The target is large subunit ribosomal protein L7A from Eubacteriaceae.

Its sequence: MLNKLGCSKNRVVGFKQTRKAIQEGRAKVVFLAKDVEKNLLEKIEELCKINNVELIYITTMKELGKACNIDVKAACAALIYDK

Our starting minibinder: MSEEERKKRIKEIQEKYDEKIDELLEKSGLSENDSDVATIYAILDYVYFMNGDITFAKIYLKALERYLEKNPENRESSKELYELMKEFIEEVEQ

A model of the two together, with the target as the first chain:
């Protein structure tokens, strides 16, 4: 699942895009870095719980950014269903 | 200005730029999963979740400037998005 984040076609990055994907029912699985701000952590956890979306924790934002194949740290990301 | 007034001001600025970013992405045709879009949204998370503390936003503004310097041949739409982000961060800082 994590290695699929490197393929850009079915992945979004960031809270705004992840929230949108969850709320639209398009999020297959959500990844959340453990070293993010408390407010972001709580908001993503609540969204996934309410919408019954699988949540996977990643140790650091640096690791998640690398998995998404971007040059910056990433706080959260989602794999999305094909359309 | 009180802390509550500052947080309200920052929230209003965030709402303004959320709309501007959405419009730019629709106009540009950039995919939501494009690497440049992903990079920008990763940076936005620090601004949206700073709770009025812009220290990390300044760090990520510097990262954005470095990114633009390293990638001058980037697509015009991606550059417009980065410039909009810089405006947002500067407005929040004021």
């Amino acid at each position: 699942m994590l290695n699929k984040l490197g393929c850009s076609k079915n992945r979004v990055v960031g809270f705004k895009q992840t929230r949108k994907a969850i709320q639209e029912g398009r999020a297959k699985v959500v990844f959340l870095a453990k070293d993010v701000e408390k407010n972001l952590l709580e908001k993503i956890e609540e969204l996934c719980k309410i919408n019954n979306v699988e949540l996977i924790y990643i140790t650091t934002m640096k690791e998640l950014g690398k998995a998404c194949n971007i040059d910056v740290k990433a706080a959260c990301a989602a794999l999305i269903y094909d359309k | 200005m009180s802390e509550e007034e500052r947080k309200k001001r920052i929230k209003e600025i965030q709402e303004k730029y959320d709309e501007k970013i959405d419009e730019l992405l629709e106009k540009s045709g950039l995919s939501e999963n494009d690497s440049d879009v992903a990079t920008i949204y990763a940076i936005l998370d620090y601004v949206y979740f700073m709770n009025g503390d812009i220290t990390f936003a300044k760090i990520y503004l510097k990262a954005l400037e470095r990114y633009l310097e390293k990638n001058p041949e980037n697509r015009e739409s991606s550059k417009e998005l980065y410039e909009l982000m810089k405006e947002f961060i500067e407005e929040v800082e004021q």

Every structure and binding outcome here is a computational prediction, and none has been measured.

We begin with D45F, in the binder's second helix. Following this mutation, predicted binding is greatly reduced. The aspartate lies against the target's G14 and F15 and hydrogen-bonds to the backbone of F15. With phenylalanine, the model cannot place the binder reliably. The ring cannot make that bond and may also be too bulky, so we keep the starting design as our incumbent.

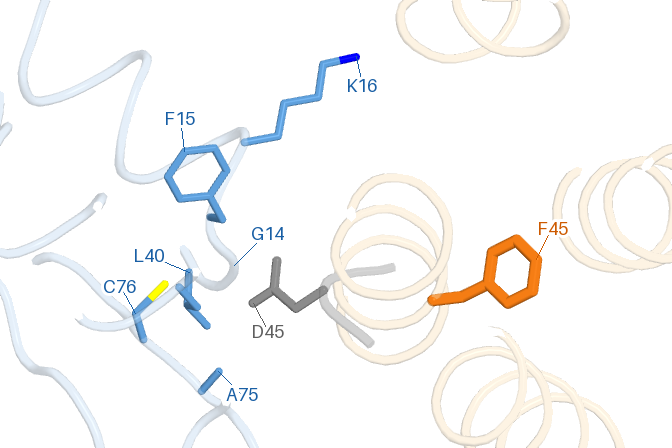
D45F laid onto the earlier design's pose near target G14 and F15, with the old side chain gray, the new one orange and target residues blue. Only one of the repeated predictions is pictured each time, with dashes for its possible hydrogen bonds; only those that persist from model to model count as bonds in the text.

Next is D18E, in the first helix. In this variant, predicted recognition of the target is intact. D18 touches the target's K16 and shares a backbone hydrogen bond with it, while the longer glutamate forms a salt bridge to that lysine. Apparently one polar contact is about as useful as the other, and the incumbent stays.

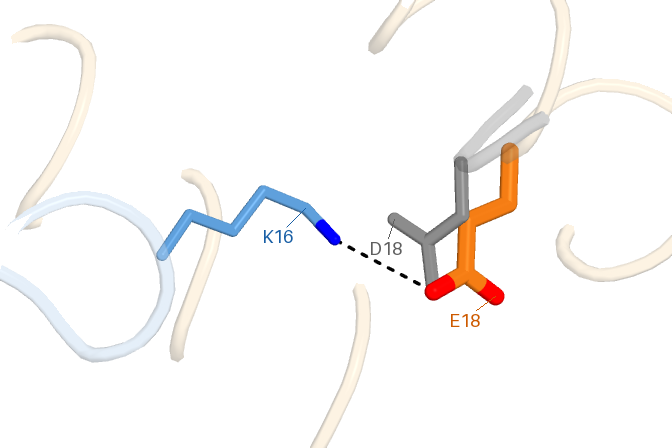
D18E near target K16, with the old binder laid onto the new pose.

Now D45E, where the computed verdict is severely detrimental. The charge is preserved, yet no dependable complex emerges. I infer that the bond to the target's F15 backbone needs the acid at just the right distance, and an extra methylene overshoots.

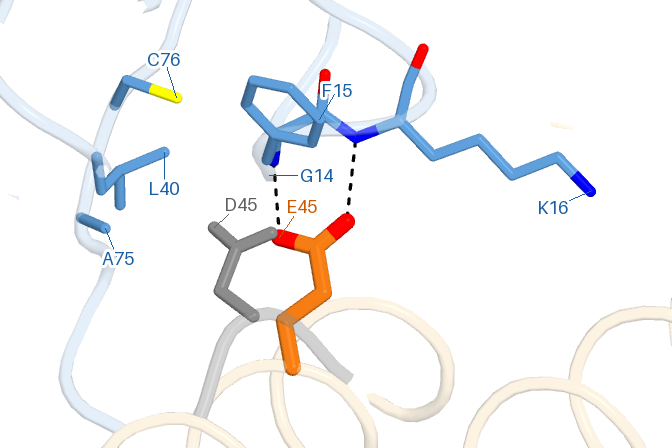
D45E with target G14, F15 and K16.

D34S changes the loop between the binder's first two helices. Predicted binding afterwards is about the same. Aspartate and serine both merely graze the target's R11, so this charge seems to contribute little. The binder's Y60 picks up a contact with the target's V72, without evident benefit.

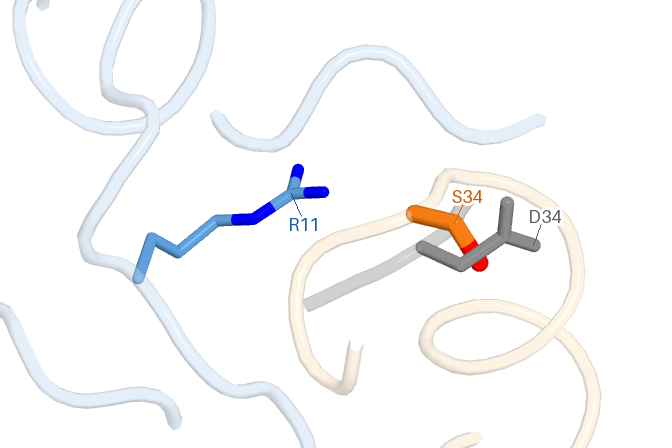
D34S beside target R11.

The D45N variant is predicted to underperform the incumbent by a wide margin. Asparagine is nearly aspartate's size, but the model again finds no trustworthy arrangement. Backbone NH groups favor a charged acceptor, which a neutral amide imitates poorly. Taken together, these substitutions suggest that the site at the target's G14 and F15 needs both short reach and negative charge.

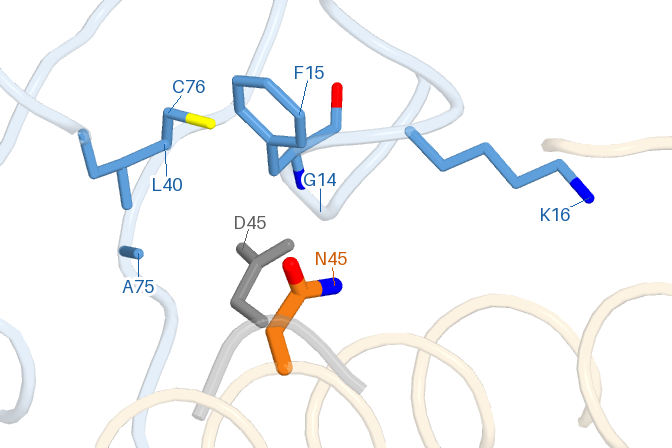
D45N with target G14, F15 and K16.

D18F may render the binder less potent than the incumbent, according to the prediction. Aspartate engages the target's K16, whereas phenylalanine finds no lasting partner. The binder's E26 gains a salt bridge to K16, but its N33 loses backbone bonds to the target's S8 and K9. Position 18 seems better served by a polar group.

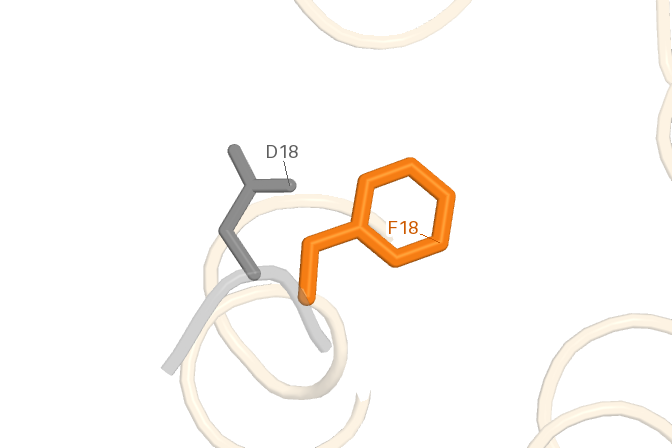
D18F, with the old binder laid onto the new pose and no target residue close enough to draw.

We turn to F49M, in the second helix. Following this mutation, predicted binding is enhanced. Phenylalanine rests on the target's L40, while methionine nestles among V36, L40, M61 and A75. A flexible hydrophobic chain can probably follow this surface better than a rigid ring. Elsewhere, the binder's Y46 leaves the target's M61, and its D22 gains a salt bridge to the target's K20. This variant becomes the incumbent.

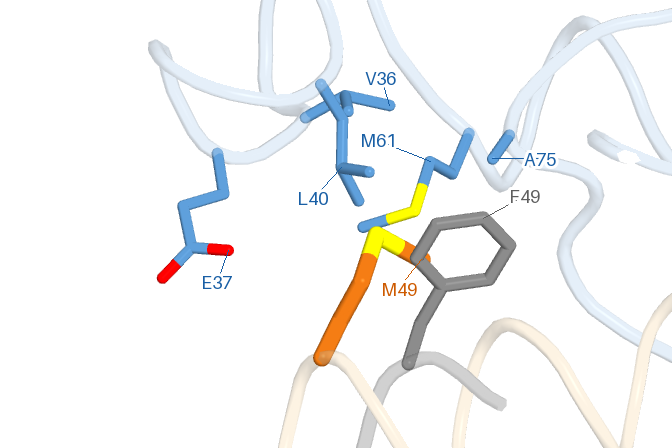
F49M among target V36, L40, M61 and A75, with the old binder laid onto the new pose.

On that background comes D22E, in the first helix, and predicted recognition is better. Both acids form a salt bridge with the target's K20, so the longer one may simply reach it more comfortably. The binder's D18 also gains a hydrogen bond to the target's Q17, and its A42 gains contact with the target's A74. We carry D22E forward alongside F49M.

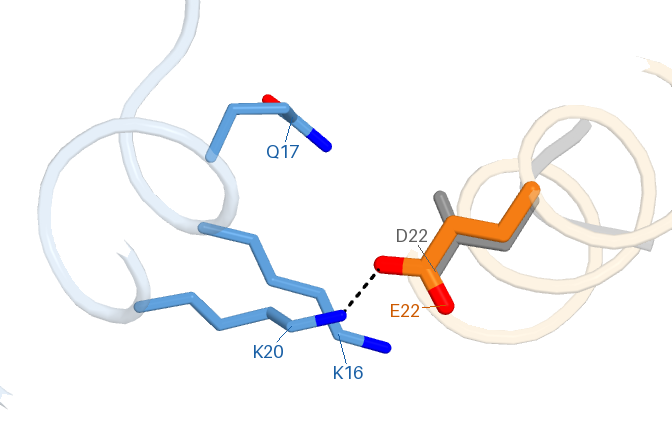
D22E with target K16, Q17 and K20.

For Y41L, in the second helix, the computed verdict is detrimental. Tyrosine and leucine both lean against the target's Q17, but the bond from the binder's D18 to that glutamine disappears. Perhaps the broad aromatic ring supports Q17 in a way a branched side chain cannot.

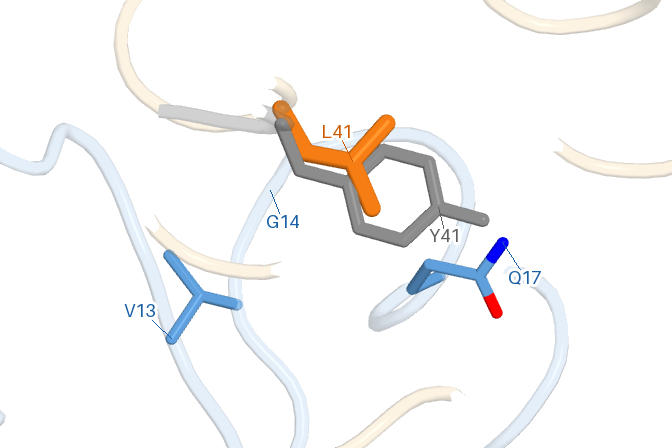
Y41L with target V13, G14 and Q17.

Binding after D18N is predicted to be essentially the same. Like aspartate, asparagine touches the target's K16 and hydrogen-bonds to Q17, while the binder's E22 adds a salt bridge to K16. So the charge at position 18 looks dispensable when polarity remains. The incumbent keeps D18.

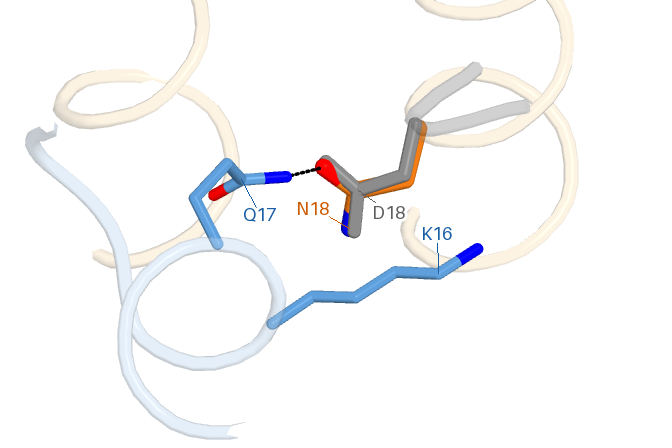
D18N with target K16 and Q17.

In the next round, the A42M variant's predicted binding falls far short of the incumbent's. This second-helix alanine sits directly against the target's A74, and with methionine the complex can no longer be modelled with confidence. Two alanines meeting suggests a very close approach, with little room for anything long.

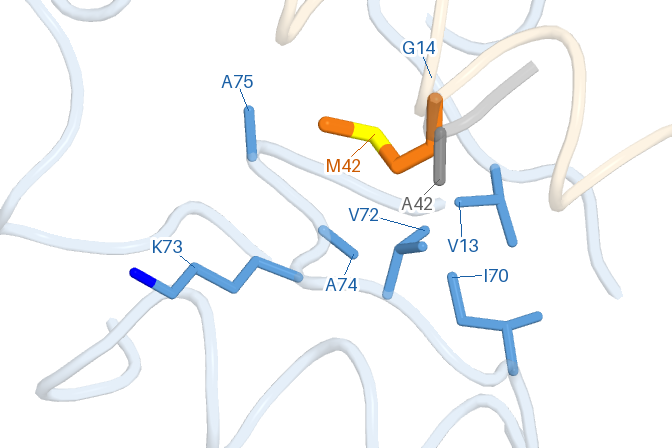
A42M with target V13, I70, V72 and A74.

M49F restores the original residue, now alongside E22, and the prediction is a much less potent binder. Methionine in the incumbent reaches the target's F15, V36, L40, M61 and A75, while the ring meets only E37 and L40. The binder's Y48 also loses the target's L40, and its D18 loses the bond to Q17. This reversal supports the idea that methionine fills the hydrophobic patch better.

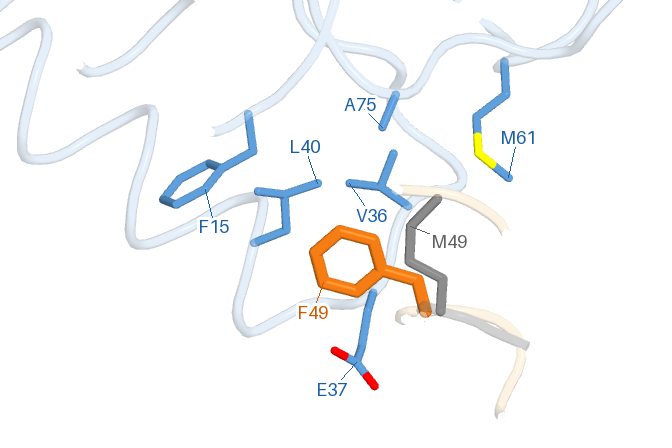
M49F with target F15, V36, E37, L40, M61 and A75.

Following A42S, predicted binding is reduced. Alanine's firm contact with the target's A74 gives way to faint brushes with V13, I70, V72, K73 and A74. The binder's D45 also loses touch with the target's G14, and its D18 loses the Q17 bond. A hydroxyl is probably unwelcome in this tight, largely nonpolar spot.

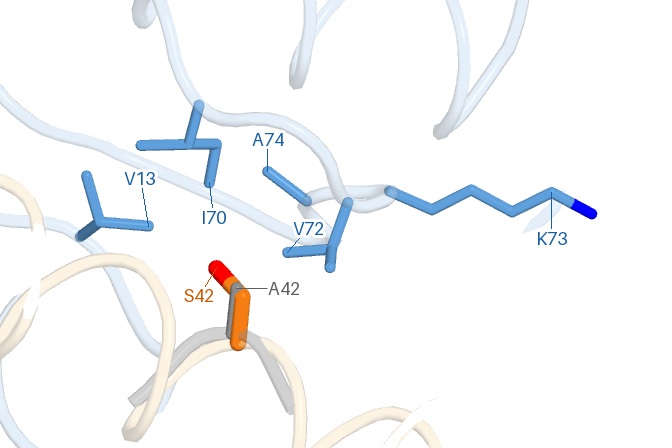
A42S with target V13, I70, V72, K73 and A74.

With S35P, at the start of the second helix, predicted recognition is intact. Either residue only skims the target's R11 and I70. Proline is often tolerated in a helix's first turn, which may explain why so little changes. We stay with serine.

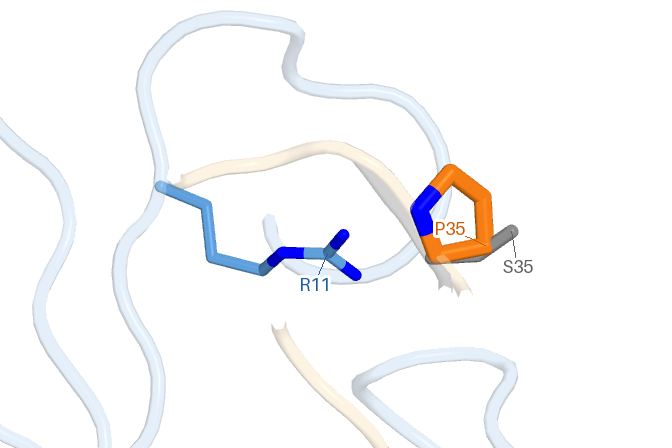
S35P beside target R11.

For E32L, in the binder's loop, the computed verdict is strongly detrimental. Glutamate lies against the target's V12 and forms a salt bridge with R26, while leucine holds on to neither. Next door, the binder's N33 loses its hydrogen bonds to the target's K9 and R11, and farther off its D18 loses the Q17 bond. The salt bridge plausibly anchors the whole loop.

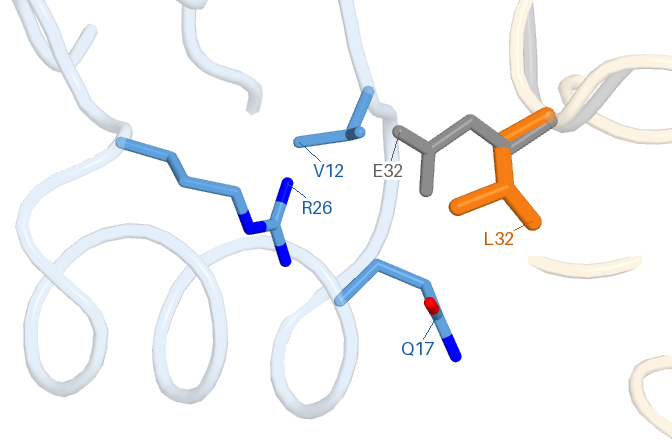
E32L with target V12, Q17 and R26.

Binding after N33S, in the same loop, is predicted to be stronger. Asparagine bonds to the backbone of the target's K9, while serine bonds to the backbone of N10 and R11 and adds contact with S8. The bond from the binder's own backbone to R11 survives. The shorter side chain likely lets the loop settle closer to the edge of the target's strand. N33S joins the incumbent.

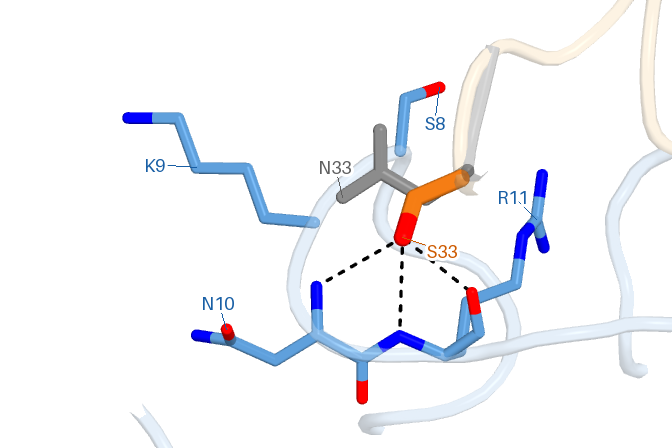
N33S with target S8, K9, N10 and R11.

The Y41Q variant is predicted to underperform this incumbent. Glutamine keeps tyrosine's contact with the target's Q17 and even adds a hydrogen bond to it, though the binder's S33 no longer presses against the target's R11. So an added hydrogen bond does not guarantee a gain. Since leucine also falls short here, I suspect the ring's broad surface is what counts.

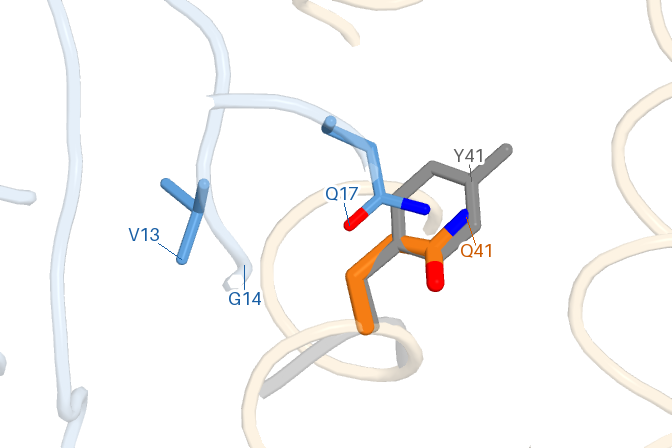
Y41Q with target V13, G14 and Q17.

That leaves D22E, N33S and F49M together as the best design. It has a confidently modelled interface and is predicted to bind far better than the starting design.

Its sequence: MSEEERKKRIKEIQEKYDEKIEELLEKSGLSESDSDVATIYAILDYVYMMNGDITFAKIYLKALERYLEKNPENRESSKELYELMKEFIEEVEQ

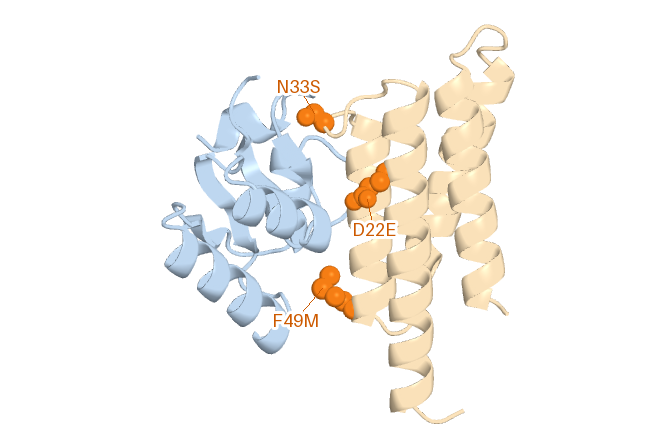
The final complex, with the target pale blue, the binder pale orange and side chains that differ from the start as orange spheres.

So what does this target want? Along the binder's second helix, the predictions favor aspartate at 45 for the backbone of the target's F15, alanine at 42 against A74, tyrosine at 41 against Q17, and flexible methionine at 49 among L40, M61 and A75. The binder's A38, T39, I43 and Y46 complete that face, meeting the target's V13, I70, V72 and K73, though their alternatives are untested.

In the loop, the predictions favor glutamate at 32 for the target's R26, and a small serine at 33 for the backbone of N10 and R11. In the first helix, they favor glutamate at 22 for the target's K20, and a polar residue at 18 near K16 and Q17. Binder positions 34 and 35 appear more forgiving.

They argue against lengthening or neutralizing D45, adding bulk or polarity at 42, removing the ring at 41, putting phenylalanine at 49, and replacing the polar residues at 18 or 32 with hydrophobic ones.